# Mutating a minibinder against a Pseudomonas phage tail protein

The binder covers a mixed surface on a phage tail protein from Pseudomonas: a short strand bearing aromatic side chains, the helices beside it, and neighbouring loops. The starting design is a helical minibinder of 67 residues.

Target sequence: MSIFFAASTSGFYSEEIHGGAIPDDAVEITAEEHAALLSGQASGKLIARGADGRPALVDPLPPTDEEMAAVAKMKCDQLLSIATLRIAPLQDAIDLDEATATELASLKAWRQYRVAVNRVPEQQGYPGTIDWPRQPGDPQ

Starting binder sequence: SEEEELLERFDKMSKTEKKEFMREKFRERGIDEDKAEKFYNLNYEGIRNRKGIEQFLTFFFDFLESQ

The predicted pose of the binder on its target:
């Protein structure tokens, strides 16, 4: 099986998958070269264009503050959603004048948690160092 | 963002789930879905780096759009 690499896309191609859609700048590589490149990916490297349109392994750049903040925001949104789902039936019990002492304590803990999660972007080390609030019921 | 959500979801998928995701995208475009595993093995296998996964997904969706 012939394997090709195109510097224009930094991607691997084969006639079986791509047919005639293999880019004009593609160069043939050996199965041994391809396996070595995949092994480099397994160690955390990136495949990029090298000399003469051939593939090379490079180290990835560290994430930017923007990238780290985007990941952190997704986690915050997930945790806020979880807290909201836990709070709603507890609030219902209070609204119906049926809340137990345990439900009141749980509501307080989940509300404290939700406030703390919402304030994560205000932390001194954000987004590089984040002190994630502990969810109610989590082990210490 | 929506792209970052897709990346996170894809990264969390098992190998089997990733291949089925790709099969579904091939199927949607009328591409022989049996090629999905071969595409995965040719370009994705071994990626451990978030930037690598992002590059793969870009390459994959560019391939789909070119069909």
């Amino acid at each position: 099986m012939s394997i090709f690499f195109a510097a224009s896309t930094s991607g691997f191609y084969s006639e079986e998958i791509h047919g005639g859609a293999i880019p004009d700048d593609a160069v043939e590589i050996t199965a041994e070269e391809h396996a070595a490149l995949l092994s480099g990916q397994a160690s955390g490297k990136l495949i990029a264009r090298g000399a003469d349109g051939r593939p090379a392994l490079v180290d990835p750049l560290p994430p930017t503050d923007e990238e780290m903040a985007a990941v952190a925001k997704m986690k915050c949104d997930q945790l806020l959603s979880i807290a909201t789902l836990r709070i709603a039936p507890l609030q219902d019990a209070i609204d119906l004048d049926e809340a137990t002492a345990t439900e009141l304590a749980s509501l307080k803990a989940w509300r404290q948690y939700r406030v703390a999660v919402n304030r994560v972007p205000e932390q001194q080390g954000y987004p590089g160092t984040i002190d994630w609030p502990r969810q109610p019921g989590d082990p210490q | 963002s929506e792209e970052e959500e897709l990346l996170e979801r894809f990264d969390k998928m098992s190998k089997t789930e990733k291949k089925e995701f790709m099969r579904e995208k091939f199927r949607e475009r009328g591409i022989d879905e049996d090629k999905a595993e071969k595409f995965y093995n040719l370009n994705y296998e071994g990626i451990r780096n978030r930037k690598g996964i992002e590059q793969f997904l870009t390459f994959f969706f560019d391939f789909l759009e070119s069909q």

Binder helix 3 lies against target Phe12, Tyr13 and Ile17, the following loop runs past target Gln41 and Ala42, and helix 4 reaches both the strand and target Leu46. All structures and outcomes here are computed, and none has been checked by experiment.

Each candidate is compared with the parent sequence, the best design up to that point. Mutations are always in the binder, and the residues they contact belong to the target.

## 1. F39Y/N43R

In helix 3, Phe39 packs against target Ile17 and His18, while Asn43 rests on Phe12 and hydrogen-bonds to its backbone. The candidate is far inferior by the score. Tyr39 keeps the same partners, but Arg43 trades the Phe12 hydrogen bond for bonds to Gln41. Losing that link to the strand may matter, although the two mutations cannot be separated.

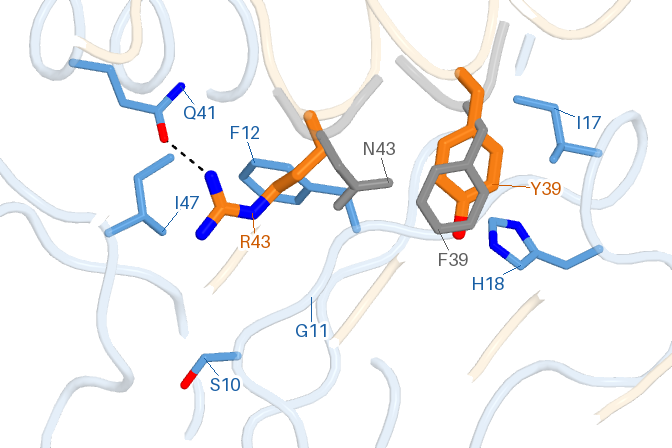
F39Y/N43R near target Phe12, Ile17, His18 and Gln41, with old side chains gray, new ones orange and target residues blue. These views use one predicted model apiece and draw its polar contacts as dashes; the discussion ignores those that don't recur across predictions.

## 2. N49S

Loop residue Asn49 touches target Leu46 and Pro60. Serine is predicted to be neutral. The shorter side chain meets Gly44 instead, and binder Lys51 picks up Pro60, which may compensate. The parent stays.

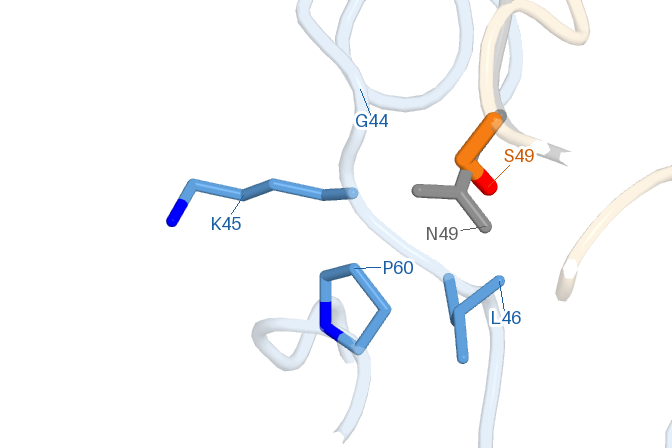
N49S beside target Gly44, Leu46 and Pro60.

## 3. F59H

Phe59, in helix 4, lies over target Thr9, Gly11 and Tyr13. The mutation is predicted to be harmless, without improving on the parent. Histidine gives up Thr9 but hydrogen-bonds to the Phe12 backbone, plausibly an even exchange of packing for a polar contact.

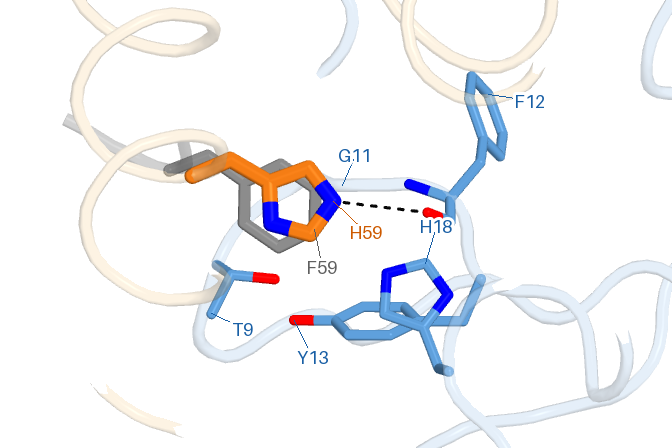
F59H with target Thr9, Gly11, Phe12 and Tyr13.

## 4. E4T/N43P

Glu4 in helix 1 touches target Met74, and Asn43 bonds to the Phe12 backbone. Together these mutations are expected to reduce affinity sharply, and no reliable complex emerges. Proline cannot supply asparagine's side-chain hydrogen bond and tends to disrupt helices, making it the likelier cause.

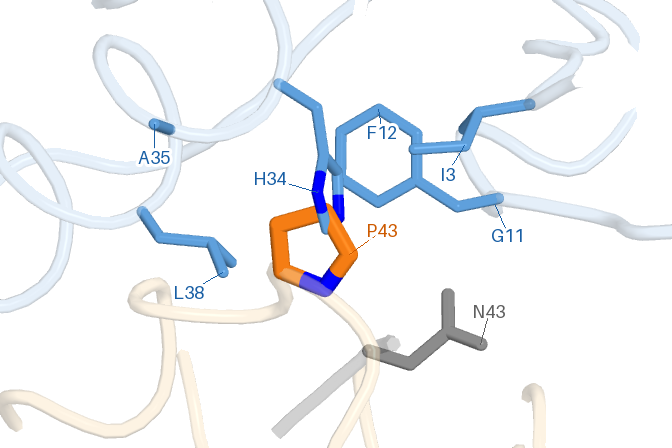
N43P placed on the parent's pose, near target Gly11, Phe12 and Leu38.

## 5. L42F/N43W

Leu42 nestles among target Ile3, Phe12, Tyr13, Ile17 and His34, next to Asn43 on the strand. The pair is predicted to be strongly deleterious. The binder's placement becomes uncertain, perhaps because two larger aromatic groups crowd a close-fitting patch.

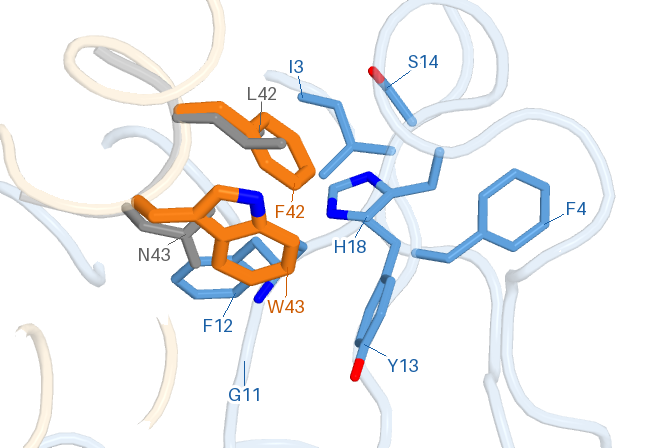
L42F/N43W overlaid on the parent's pose, with target Ile3, Phe12 and Tyr13.

## 6. N41K/N43H

Asn41 in helix 3 only grazes target His34 and Leu38, whereas Asn43 engages Phe12. By the score, this candidate is much inferior. Lys41 remains peripheral, and His43 preserves both the packing and the hydrogen bond to Phe12. Binder Lys35 and Asn49 lose their contacts with Glu16 and Leu46, respectively, but the contacts do not explain so large a drop.

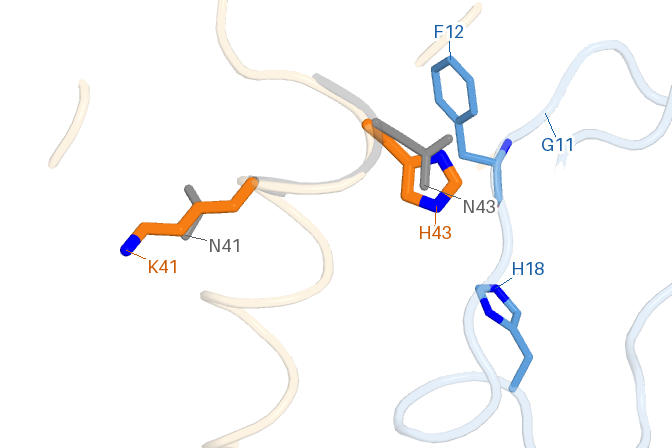
N41K/N43H near target Gly11, Phe12 and His18.

## 7. L42N

Leu42 fills the largely hydrophobic hollow around target Ile3, Tyr13 and Ile17. Asparagine alone is predicted to be very harmful, leaving no dependable binding pose. It is close to leucine in size, so the likely problem is burying a polar amide among nonpolar groups.

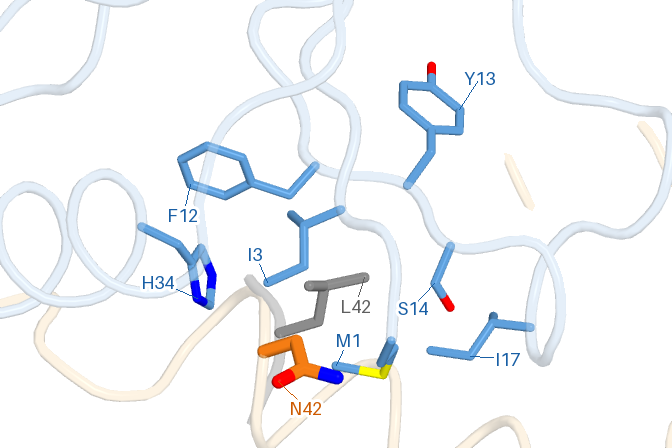
L42N set on the parent's pose, among target Ile3, Phe12, Tyr13 and Ile17.

## 8. E45V/N49W

In the loop, Glu45 packs on target Leu38 and bonds through its backbone to Gln41, while Asn49 touches Leu46 and Pro60. Expected affinity is essentially unchanged, so the parent stays. Val45 retains both interactions, suggesting that the acid is dispensable. Trp49 adds packing and a hydrogen bond at Gly44, possibly offset by binder Lys51 leaving Leu46.

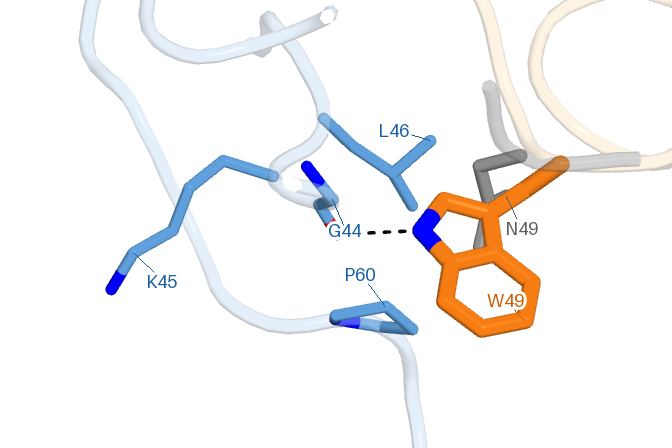
N49W beside target Gly44, Leu46 and Pro60.

## 9. Q55F/F63L

Both sites are in helix 4: Gln55 brushes target Leu46 and Ile47, and Phe63 packs against Ile17 and His18. A large loss of affinity is predicted, with no trustworthy pose. Added bulk at 55 or the missing ring at 63 could be responsible.

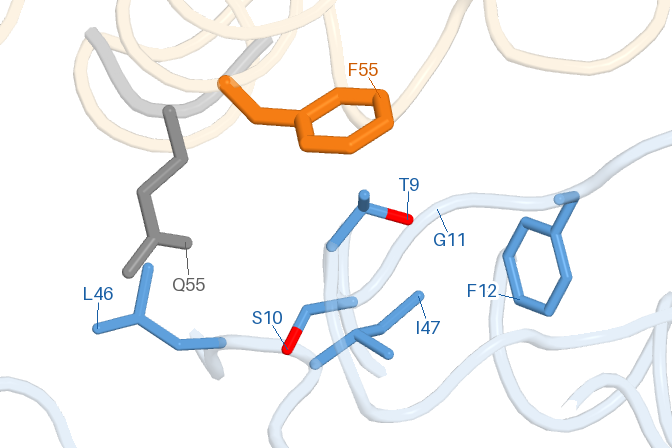
Q55F superposed on the parent's pose, near target Ser10, Leu46 and Ile47.

## 10. L42N/E45V

Leu42 occupies the hollow by target Tyr13, and Glu45 lies against Leu38. The combination is predicted to be highly deleterious and has no settled placement. Valine was tolerated in candidate 8, while L42N alone had this same effect, so the lost leucine is probably sufficient explanation.

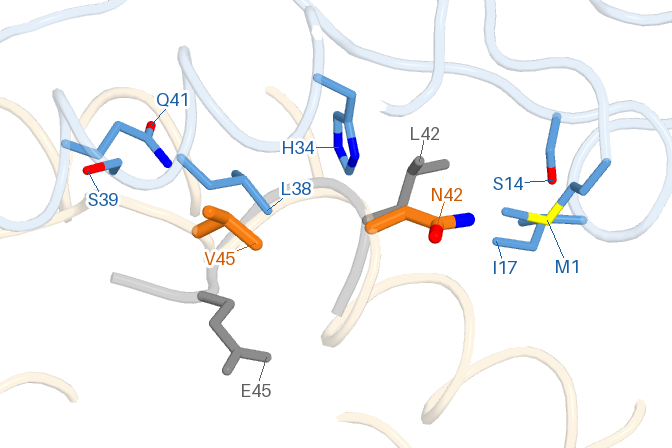
L42N/E45V laid over the parent's pose, with target Ile17, His34, Leu38 and Gln41.

## 11. E8F/L42W

Glu8 in helix 1 has no consistent target partner, whereas Leu42 is surrounded by Ile3, Phe12, Tyr13, Ile17 and His34. The result is far inferior by the score, and the complex is poorly defined. Tryptophan may be too large for the hollow, though E8F could also contribute.

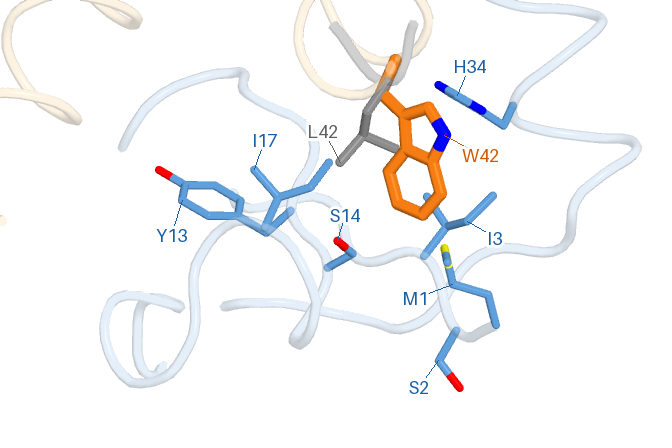
L42W near target Ile3, Tyr13, Ile17 and His34.

## 12. I47A

Loop residue Ile47 leans on target Gln41. Trimming it to alanine is expected to enhance affinity, and this candidate becomes the parent sequence. Ala47 itself hardly reaches Gln41, but binder Asn43 gains a backbone hydrogen bond to that residue and Glu45 now packs on Ala42. Despite lost contacts with His34 and Leu46, removing the branched side chain may let the loop settle better.

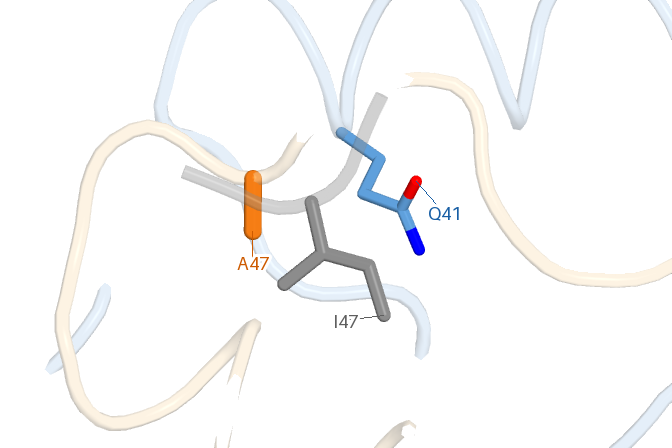
I47A next to target Gln41.

## 13. G46D

In the new parent, loop residue Gly46 only skims target Gln41 and Ala42. Aspartate is predicted to be harmful. It makes just a faint contact with Ala42, and binder Asn43 loses its bond to Gln41. The loop may prefer a backbone shape that glycine adopts more easily.

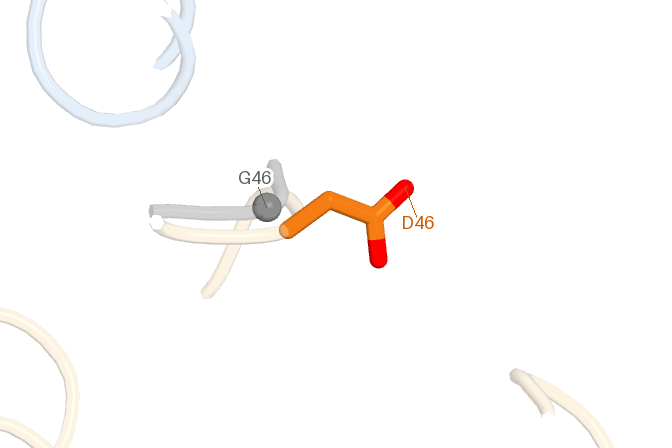
G46D, with no target residue close enough to be drawn.

## 14. N43V

Asn43 hydrogen-bonds to the target's Phe12 backbone and, through its own backbone, to Gln41. Valine is expected to reduce affinity greatly, and no convincing pose remains. This single mutation isolates the position's importance. Since histidine kept the Phe12 bond in a poorly ranked pair, asparagine's compact shape may count alongside its hydrogen bonding.

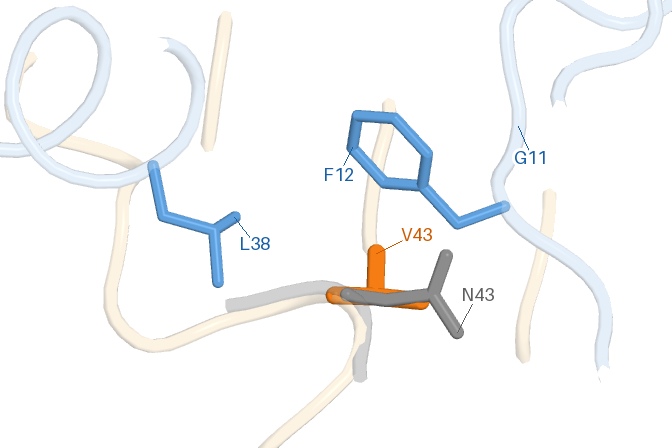
N43V placed on the parent's pose, near target Gly11, Phe12 and Leu38.

## 15. E45S/K51Q

Glu45 packs on target Leu38 and Ala42 and bonds through its backbone to Gln41. Lys51, in helix 4, touches Leu46 and forms a salt bridge with Glu67. The pair is predicted to be beneficial and joins I47A in the parent sequence.

Ser45 keeps the earlier contacts and adds hydrogen bonds to Gln41 and the Ala42 backbone. Gln51 gives up the salt bridge but packs against Leu46, Pro60 and Leu61, bonding to the Leu61 backbone. Neutral polar groups seem to fit these surfaces better than the charged ones, although neither mutation can be credited alone.

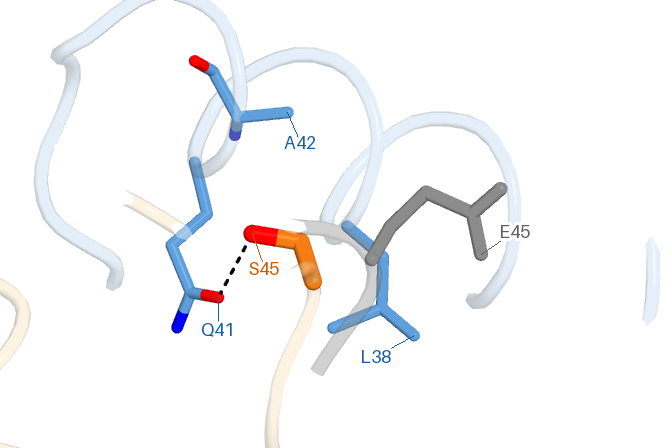
E45S with target Leu38, Gln41 and Ala42.

## 16. Y44V

Tyr44, at the start of the loop, makes only glancing contact with target Leu38 and Gln41. Valine is predicted to be severely deleterious. It still grazes Gln41, but neighbouring binder Ser45 loses its Leu38 packing and its hydrogen bonds to Gln41. Tyrosine therefore seems to help hold the loop in position.

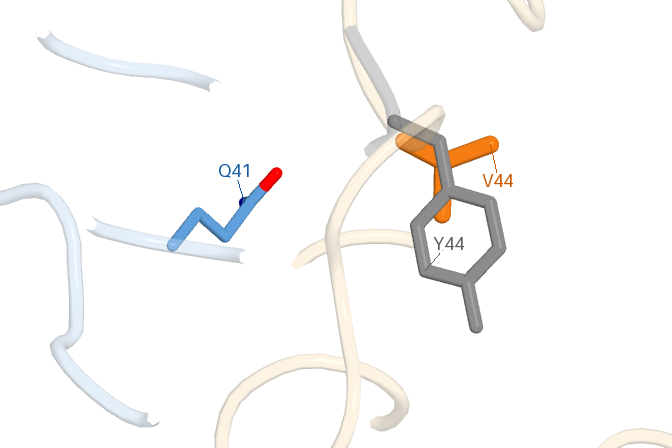
Y44V beside target Gln41.

## 17. N41D/D62N

Asn41 sits at the fringe of target His34 and Leu38, and Asp62 in helix 4 has no stable target contact. The candidate is level with the parent by the score and is not kept. Neither new residue gains a partner, consistent with peripheral sites. Binder Arg50 loses a salt bridge to Glu67 at little apparent cost.

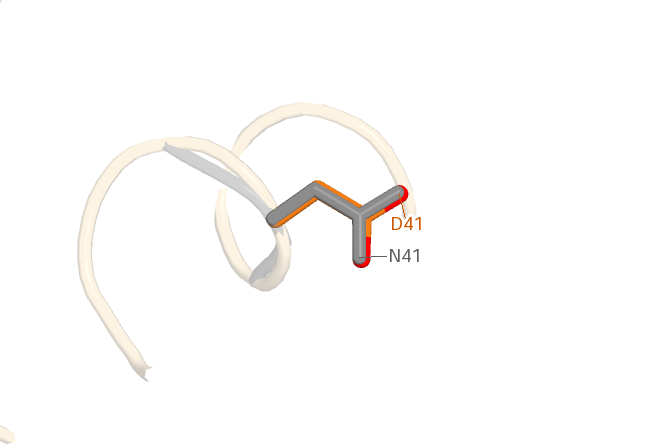
N41D, with no target residue within drawing range.

## 18. F59H

Phe59 still covers target Thr9, Gly11 and Tyr13 in the current parent. Histidine is again predicted to be neutral, and phenylalanine stays. The same exchange of Thr9 packing for a Phe12 backbone bond suggests that either flat ring suits this site.

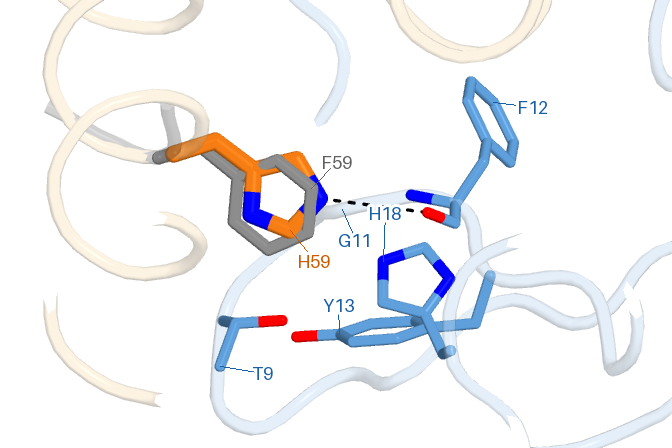
F59H against target Thr9, Gly11, Phe12 and Tyr13.

## 19. K35E/N49Y

Lys35 in helix 3 hydrogen-bonds to the backbone of target Glu16, and Asn49 now rests on Gly44. These mutations are expected to reduce affinity substantially. Tyr49 bonds to the Gln41 and Lys45 backbones, but Glu35 loses the Glu16 bond, and binder Phe39 and Phe63 both leave Ile17. Because position 49 tolerated serine and tryptophan, an acid placed near Glu16 is the likelier cause, though it is not tested alone.

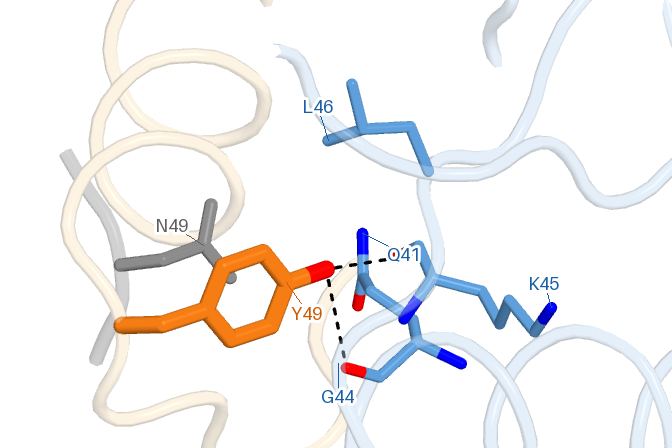
N49Y with target Gln41, Gly44, Lys45 and Leu46.

## The resulting design

The best design is candidate 15, carrying E45S/I47A/K51Q. It is far superior to the start by the score, and its interface is predicted with confidence.

Final binder sequence: SEEEELLERFDKMSKTEKKEFMREKFRERGIDEDKAEKFYNLNYSGARNRQGIEQFLTFFFDFLESQ

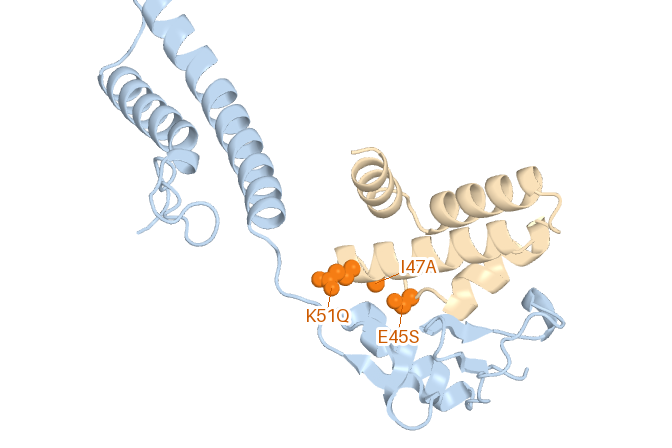
The final complex, with the target pale blue, the binder pale orange and side chains that differ from the start as orange spheres.

## What this target wants from a binder

The predictions favor a medium-sized aliphatic residue, binder Leu42, in the hollow formed by target Ile3, Phe12, Tyr13, Ile17 and His34, with Asn43 bonding to the Phe12 backbone. Every candidate altering either fares much worse. Binder Phe39 and Phe63 cover target Ile17, and Lys35 and Lys38 face Glu16, though none is tested singly. Position 59 accepts phenylalanine or histidine over the strand.

Around target Gln41 and Ala42, the models prefer small loop residues, namely Ser45, Gly46 and Ala47, apparently supported by Tyr44. Binder Gln51, favored together with Ser45, offers a neutral hydrogen-bonding group to the target's Leu61 backbone. Position 49 appears permissive, but extra contacts there bring no predicted gain.

The predictions argue against polar or bulky residues at 42, replacing Asn43, valine at 44, aspartate at 46 and, less certainly, negative charge facing target Glu16.